A loop tryptophan, set among aromatic and charged neighbours, is the most distinctive residue of the site studied here. The target is a nucleotide-diphospho-sugar transferase domain-containing protein from Hypocreomycetidae, and the binder is a nanobody.

Target sequence: MIHGYDYRLVRAPNYNDRHGTWVKVPMIKEALKSHDVVVFLDADAEFVHPHLPLEWLMSFWNITPRTLVAMAEDPDESYNKDDKGRLLWNTGFIIAQQSNRTQEMFDAWENCPTGDRYPGCDRWLKEWAHEQAAFGYHLRYDYNGPEELRTIPCDQGNGAPYIGNNKCRGVFVRHHWWEKDRTIRSLYDSILNLFVRRLYGQFHGEKSRYFLDASKYQYPIHDLVV

Starting nanobody: QVQLVESGGGLVQAGDSLRLSCAASGRPSDDSLMGWFRQALGKEREFVAVIMYYGGRTYYTDSVKGRFTISRDNAKNTVYLQMNSLKPEDTAVYYCARTDYVPHGPPGHPGLMDYWGQGTQVTVSS

Computed backbone of the complex, before any changes:
């Protein structure tokens, strides 16, 4: 059992050949070499209930020792479906568990654009939605054993209440897609927080006992997104 | 600073066609998206059609699929909306909009847009 969470803000490598959001793939792969569980969050995403332990959320989402990754669905819209009509996952929130098979999957994901294993994956180097589409169009069809890929409902792990009728309210994890990404689209560092969940756990181990002023948490949560 | 100038609106009969144009003053990036939104009297602004600069992929709201076509002339930095088989329910102010960064969220949401035109009225009489 991990008693404390490590928080890391990692400077992303410079990608000349692909969109900056691809950096999350090798970064998570590397972090998993020294951790059993890695939680990745985009800079525009946050945990809504930081008092909830990661282990509780993982149990709630049926993440088992066989699970490689868990990700939230995108909103059920036509632009979020692959060429077979299947709804994509959003890669702005990833729970990954270390195993040899997880390492294999992340290698395949990083190398998807070579086209050797997945013809046509090179389009996702720069075409929207980049590494997210590479996973959804290609990798999920190889890494689909029982329990290997866990789907978190969009309502629970994606979106926000103010986004409207997409039915993705972000009950546990909220994405603030249009208030922050435009001005801080991460240049070389679209990924700011690799272990935000670990920071939340450490914060609440100390600060929860001294959490006395609910008005400080009456900040609208969306105002705290970086 | 990006400025967007719409043109081509007007009054037409049901079944007619119109073509809207939107000239943009700023150079787009690979992450840019432009498109059209509309607002009927007493209603909220709604997504109509968008086009990605990189790859040229297009997205339409369901009520206009098959009737409206969005296109782009990169040399003129201009986006067009060809509106065929117009119906009275298409009556609205049509706004051109642009963002220079599209996150992995809903690309047609008005909240994504950094820049808006002034709007052009389209009125379809029965």
């Amino acid at each position: 059992m991990i008693h404390g969470y490590d928080y890391r803000l990692v400077r992303a490598p410079n990608y000349n050949d692909r969109h900056g959001t691809w950096v999350k793939v090798p970064m998570i792969k590397e972090a998993l070499k020294s951790h059993d569980v890695v939680v990745f969050l985009d800079a525009d995403a946050e945990f809504v209930h930081p008092h909830l332990p990661l282990e509780w959320l993982m149990s709630f989402w049926n993440i088992t020792p066989r699970t490689l990754v868990a990700m939230a669905e995108d909103p059920d819209e036509s632009y979020n479906k692959d060429d077979k009509g299947r709804l994509l996952w959003n890669t702005g929130f990833i729970i990954a568990q270390q195993s040899n098979r997880t390492q294999e999957m992340f290698d395949a994901w990083e190398n998807c654009p070579t086209g050797d294993r997945y013809p046509g994956c090179d389009r996702w180097l720069k075409e929207w939605a980049h590494e997210q589409a590479a996973f959804g169009y290609h990798l999920r069809y190889d890494y689909n054993g029982p329990e290997e890929l866990r789907t978190i409902p969009c309502d629970q792990g994606n979106g926000a209440p103010y986004i409207g009728n997409n039915k993705c309210r972000g009950v546990f994890v909220r994405h603030h897609w249009w208030e922050k990404d435009r001005t801080i689209r991460s240049l070389y560092d679209s990924i700011l927080n690799l272990f935000v969940r670990r920071l939340y756990g450490q914060f609440h181990g100390e600060k929860s006992r001294y959490f006395l002023d609910a008005s400080k948490y009456q900040y609208p949560i969306h105002d705290l997104v970086v | 600073q990006v400025q967007l100038v719409e043109s081509g609106g007007g009054l037409v009969q049901a079944g007619d066609s119109l073509r809207l144009s939107c000239a943009a003053s700023g150079r787009p990036s690979d992450d840019s998206l432009m498109g059209w939104f509309r607002q009927a009297l007493g209603k909220e602004r709604e997504f109509v059609a968008v086009i990605m600069y990189y790859g040229g992929r297009t997205y339409y709201t369901d009520s206009v699929k098959g009737r409206f076509t969005i296109s782009r002339d990169n040399a003129k930095n201009t986006v067009y909306l060809q509106m065929n088989s117009l119906k009275p329910e298409d009556t609205a102010v049509y706004y051109c909009a642009r963002t220079d960064y599209v996150p992995h969220g809903p690309p047609g949401h008005p909240g994504l847009m950094d820049y808006w035109g002034q709007g052009t009225q389209v009125t379809v009489s029965s």

Numbering is sequential along each chain and follows no antibody scheme. The tryptophan is target W128, which the starting nanobody meets with both CDR2 and CDR3. Each variant is built on, and compared with, the best design so far, called the template. All structures and changes in binding are computed, and none is measured.

## Variant 1: Y101L

Y101, in CDR3, only grazes target H19. With leucine there, predicted binding is weaker, and the template stays. No reliable pose emerges, and so slight a contact does not explain the loss.

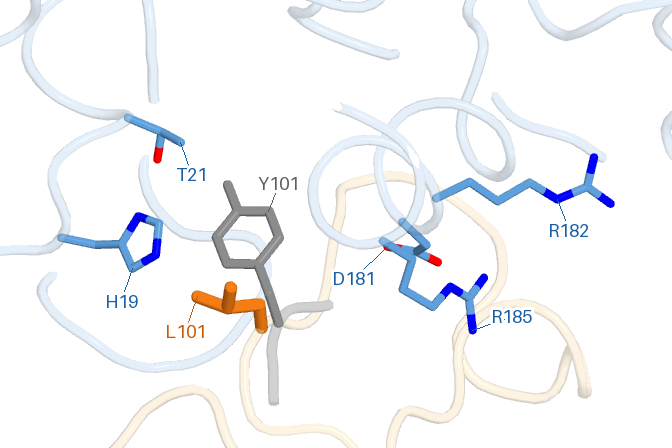
Y101L near target H19, T21 and R182, with the old side chain gray, the new one orange and target residues blue. Dashes in these pictures mark polar contacts in a single prediction; the description keeps to bonds found in a majority of the models.

## Variant 2: M52F

M52, in CDR2, packs against target W128. Phenylalanine is predicted to boost binding, and this variant becomes the template. F52 keeps the contact, and binder R57 now also lies against W128. A flat, rigid ring probably complements the indole better than a flexible methionine does.

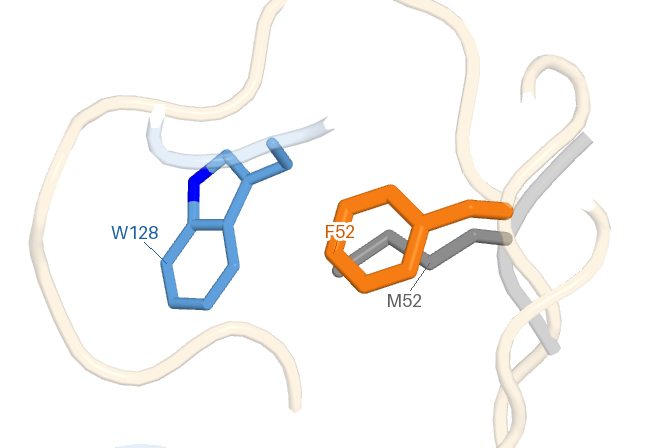
M52F beside target W128.

## Variant 3: D31N

D31, in CDR1, hydrogen-bonds to target H19. The substitution is predicted to be harmless but brings no gain, so it is not kept. N31 makes the same bond, suggesting that the negative charge is dispensable.

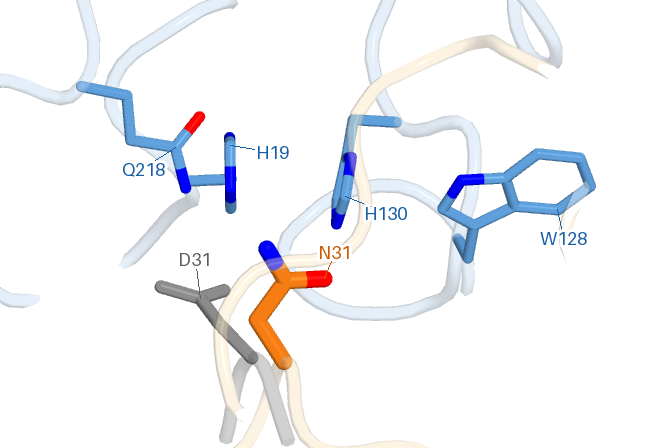
D31N with target H19, W128 and H130.

## Variant 4: F52E + Y54F

In CDR2, F52 rests on target W128 and Y54 on target K126 and E127. The variant is predicted to bind far worse and is set aside. Its pose is too uncertain to assign contacts. A carboxylate plausibly suits the indole poorly, especially near target E127, but the lost tyrosine hydroxyl may also contribute.

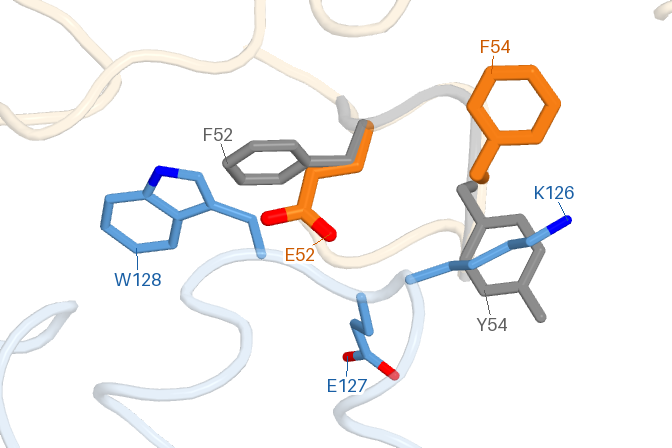
F52E + Y54F, laid onto the earlier design's pose, with target K126, E127 and W128.

## Variant 5: R57T + Y59F

R57, in CDR2, forms a salt bridge with target E127, hydrogen-bonds to the W128 backbone and packs on W124 and W128, although it lies near the like-charged R123. Binder Y59 touches target Y79. Together the substitutions are predicted to be harmful, and the template is unchanged. T57 scarcely reaches E127, whereas F59 keeps Y79 and adds W128. Losing the arginine's reach and charge is the likelier cause, though it is not isolated.

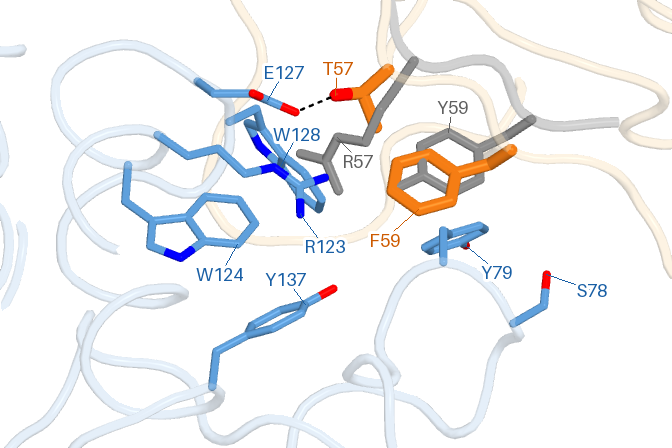
R57T + Y59F with target Y79, R123, W124, E127 and W128.

## Variant 6: Y54F + R57F

Y54 lies against target K126 and E127, while R57 pairs with E127 and contacts W124 and W128. Predicted binding is much weaker, and neither substitution is kept. The complex cannot be placed with confidence. Both side chains lose their polar groups, which may leave this charged patch without suitable partners.

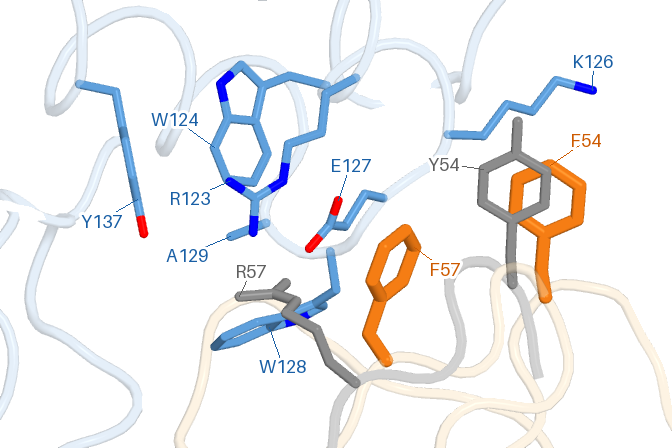
Y54F + R57F with target R123, K126, E127 and W128.

## Variant 7: V102Q + L112E

These CDR3 residues touch target tryptophans, V102 at W128 and L112 at W178. The pair is predicted to diminish binding sharply and is dropped. Q102 stays on W128 and hydrogen-bonds to target H130 and the K126 backbone, while E112 trades W178 for salt bridges with target R182 and R185. Binder P103 leaves target W177, and D31 loses its bond to target H19. The new polar contacts apparently cannot repay the lost packing and the cost of shedding water.

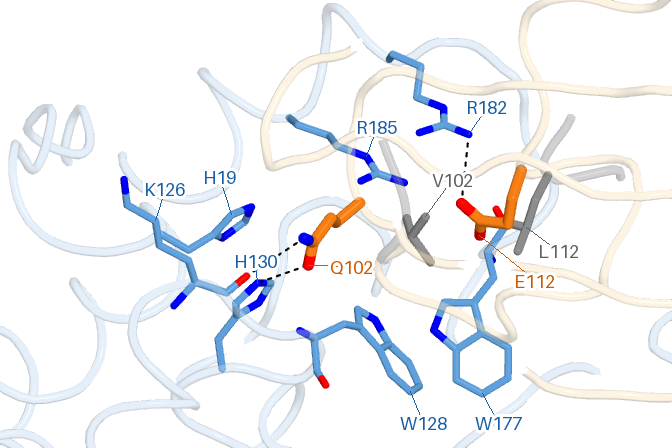
V102Q + L112E with target W128, H130, R182 and R185.

## Variant 8: P107A + G111Q

In CDR3, P107 packs on target Y79 and W128, and G111 just brushes target W178. This variant is predicted to bind better and becomes the template. A107 keeps both aromatic partners, and Q111 packs on W178. Binder F47, Y60 and Y101 gain contacts with target Y79, S78 and K180, respectively. Binder D30 loses its salt bridge to target K126, and R57 its bonds to target E127 and W128. Fuller coverage of W178 or a freer loop could explain the gain.

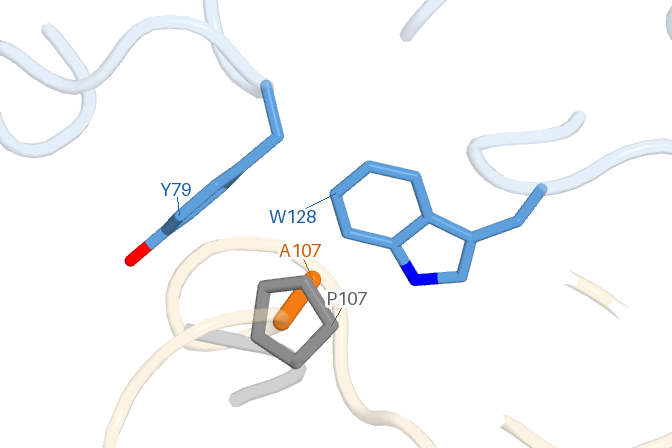
P107A with target Y79 and W128.

## Variant 9: R57Y

In this template, R57 packs against target E127 and the like-charged R123. Tyrosine is predicted to be harmful, so arginine stays. Y57 touches and hydrogen-bonds to both residues, and binder H104 gains a bond to target Q132, so the contacts do not account for the result. A long, positive side chain may simply suit the vicinity of E127 better.

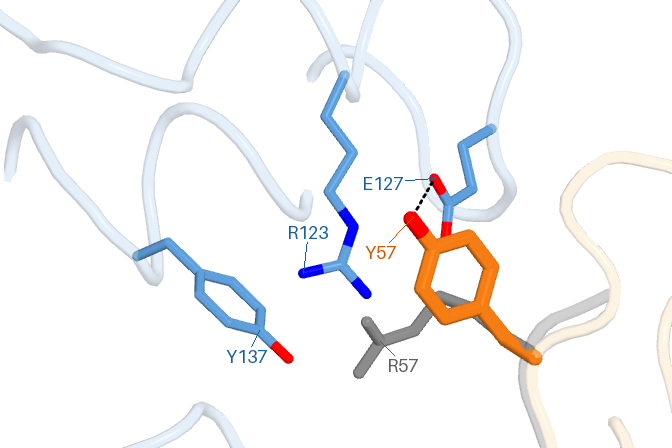
R57Y with target R123, E127 and Y137.

## Variant 10: P103S + G108P

In CDR3, P103 packs on target W177 and bonds through its backbone to W128, while the G108 backbone bonds to target Y79. Predicted binding is weaker, and the template stands. S103 keeps the W128 bond but leaves W177, and P108 packs on Y79 without the hydrogen bond. Lost tryptophan packing or altered loop geometry may be responsible.

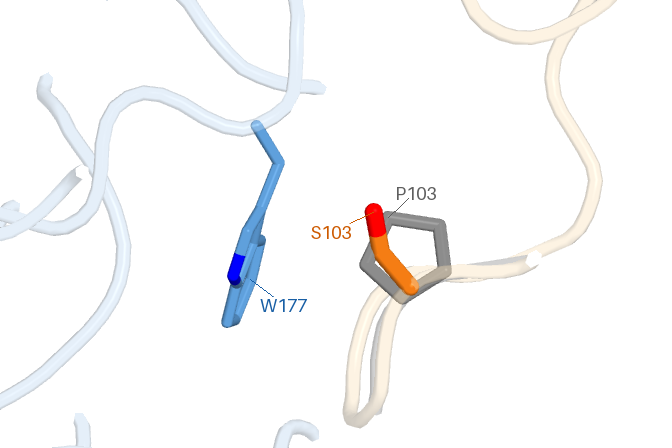
P103S beside target W177.

## Variant 11: A107F + L112W

A107 sits against target Y79 and W128, and L112 now makes only marginal contact with target W178. The variant is predicted to bind worse and is not adopted. F107 keeps both partners and adds a backbone bond to Y79, and W112 packs on W178. The contacts gained by binder F47, Y60 and Y101 disappear, but the D30 and R57 bonds return. The bulky rings may shift the loop, although the contacts give no clear cause.

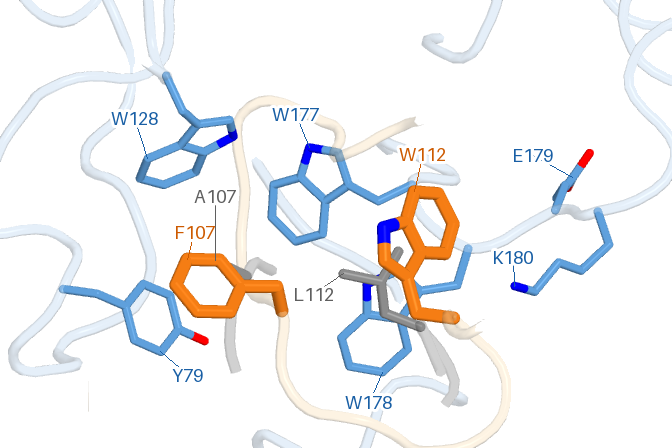
A107F + L112W with target Y79, W128, W177 and W178.

## Variant 12: G108S

G108 meets target Y79 through a backbone hydrogen bond. Serine leaves predicted binding about the same and is not retained. S108 both bonds to and packs on Y79, so a small side chain seems to fit. Binder F47, Y60 and Y101 again lose their contacts as R57 regains its bonds, suggesting that this exchange alone matters little.

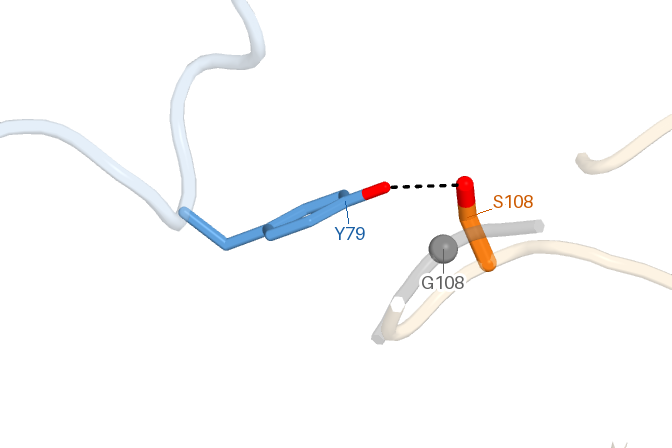
G108S beside target Y79.

## Variant 13: P106M + G108A

P106, in CDR3, packs on target W177 and W178, and the G108 backbone bonds to target Y79. Predicted binding is stronger, making this the new template. M106 packs on W177 alone and A108 on Y79. The same exchange recurs, restoring the salt bridge from R57 to target E127. Methionine may adapt well to the indole while alanine adds a compact nonpolar contact, but their shares cannot be separated.

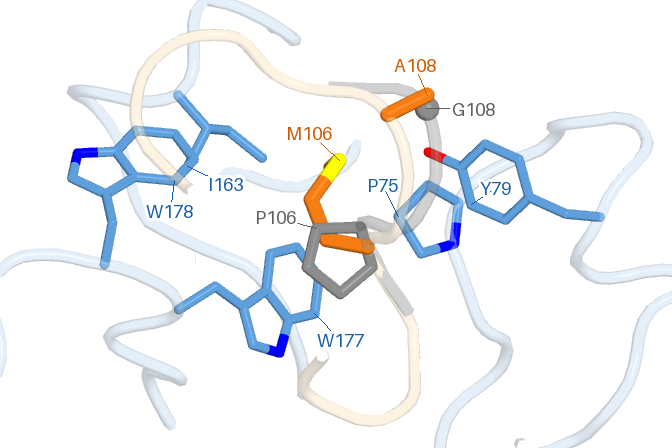
P106M + G108A with target Y79, W177 and W178.

## Variant 14: Y54L + A108I

Y54 covers target K126 and E127, and A108 touches target Y79. These substitutions are predicted to diminish binding and are not carried forward. L54 retains only K126. I108 packs on Y79 and makes a backbone bond to it, but binder A107 loses its own, and L112 leaves target W177. Leucine may be too nonpolar for the charged patch, or isoleucine too bulky for the loop.

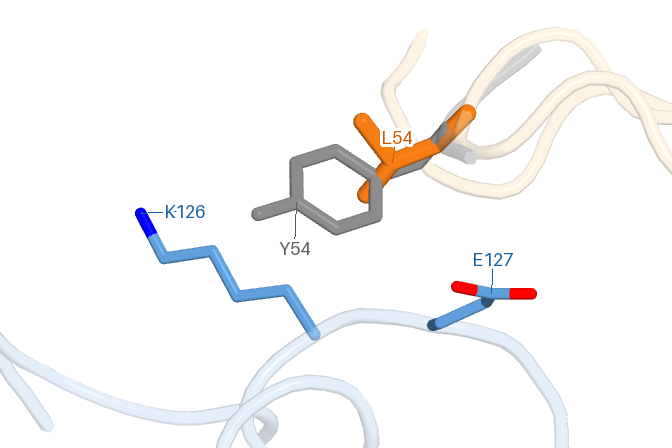
Y54L with target K126 and E127.

## Variant 15: D31Y + Y54N

D31 now hardly touches target H19, while Y54 packs on target K126 and E127. The pair is predicted to be harmless, with no advantage, so the template remains. Y31 bonds to the H19 backbone and packs on target H19, K126 and H130, and N54 keeps both of the tyrosine's partners. Position 54 may need polarity more than a ring, unless Y31 is masking a loss.

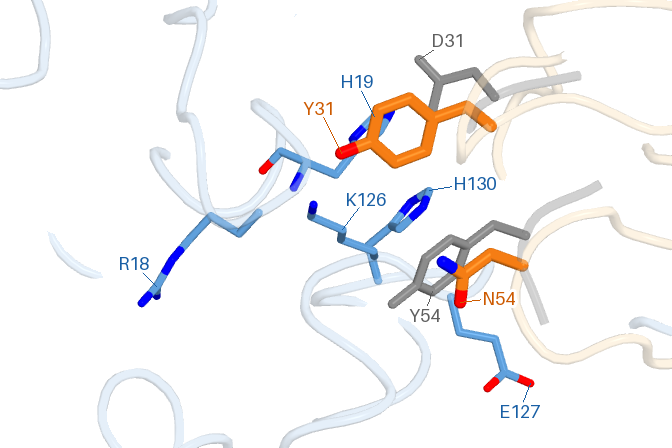
D31Y + Y54N with target H19, K126, E127 and H130.

## Variant 16: Y59K + G105D

Y59 packs on target S78 and Y79, and the backbone of G105, in CDR3, bonds to target N80. The variant is predicted to bind much worse and is discarded. K59 keeps only Y79. D105 retains the N80 bond and adds bonds to target N90 and W177, but sits near the like-charged target D74. Binder H104 loses its backbone bond to N90 and its packing on target W128. Repulsion and crowding at 105 are plausible causes, though K59 may contribute.

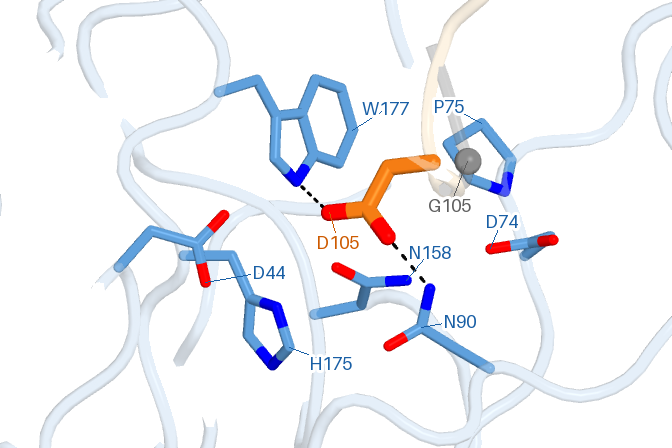
G105D with target D74, N90 and W177.

## Variant 17: P103D + G105P

P103 packs on target W177 and bonds to W128, while G105 bonds to target N80. Predicted binding is far weaker, and the template is kept. D103 exchanges both contacts for a salt bridge with target K180. P105 keeps N80 and presses against target D74, P75 and W177. Binder V102 loses its backbone bond to W128, and H104 loses target T21 and N90, suggesting that the loop tip is displaced.

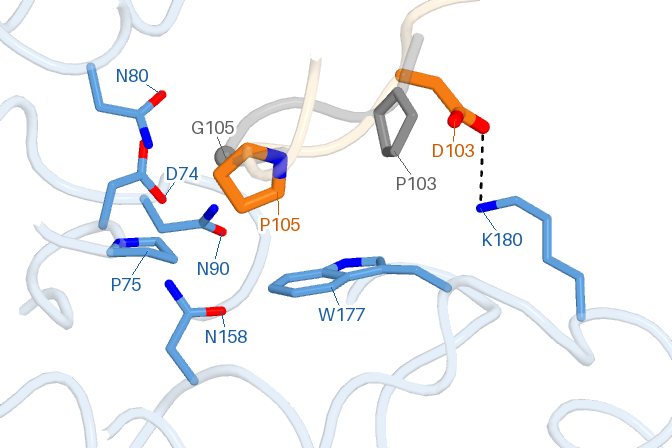
P103D + G105P with target D74, P75, N80, W177 and K180.

## The best design and what the target favors

The best design is variant 13, carrying M52F + P106M + P107A + G108A + G111Q. It is predicted to bind far better than the starting nanobody, and its interface is modelled with confidence.

Final nanobody: QVQLVESGGGLVQAGDSLRLSCAASGRPSDDSLMGWFRQALGKEREFVAVIFYYGGRTYYTDSVKGRFTISRDNAKNTVYLQMNSLKPEDTAVYYCARTDYVPHGMAAHPQLMDYWGQGTQVTVSS

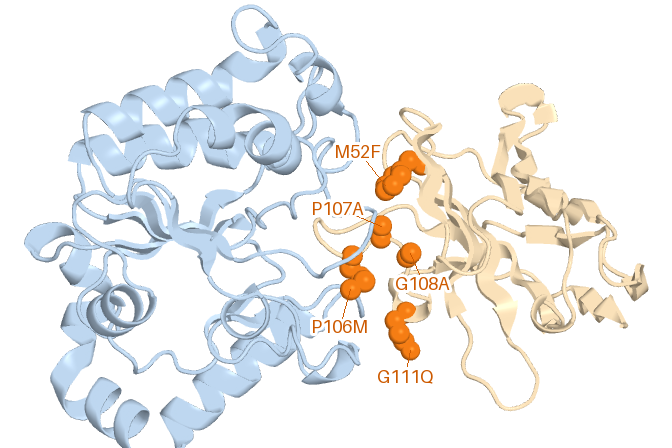
The final complex, with the target pale blue, the binder pale orange and the side chains that differ from the start as orange spheres.

The predictions favor close packing on the target's aromatic residues. Target W128 takes an aromatic ring at binder position 52, the only gain isolated by a single substitution, supported by V102 and A107. Target Y79 suits Y59 and small residues at 107 and 108. Target W177 and W178 are covered by the uncharged P103, M106, H109, Q111 and L112. Binder H104, never varied, contacts target T21, N90 and the stretch from W128 to H130, and its neighbour at 105 appears best left as glycine.

At the charged patch around target K126 and E127, the predictions favor arginine at 57 and a polar group at 54. Position 31 seems tolerant, whereas 101 prefers tyrosine to leucine. They disfavor acidic residues at 52, 103, 105 and 112 and bulky ones at 107 and 108, although each was tried only alongside another substitution. Extra hydrogen bonds or salt bridges do not improve predicted binding where they come at the expense of tryptophan packing.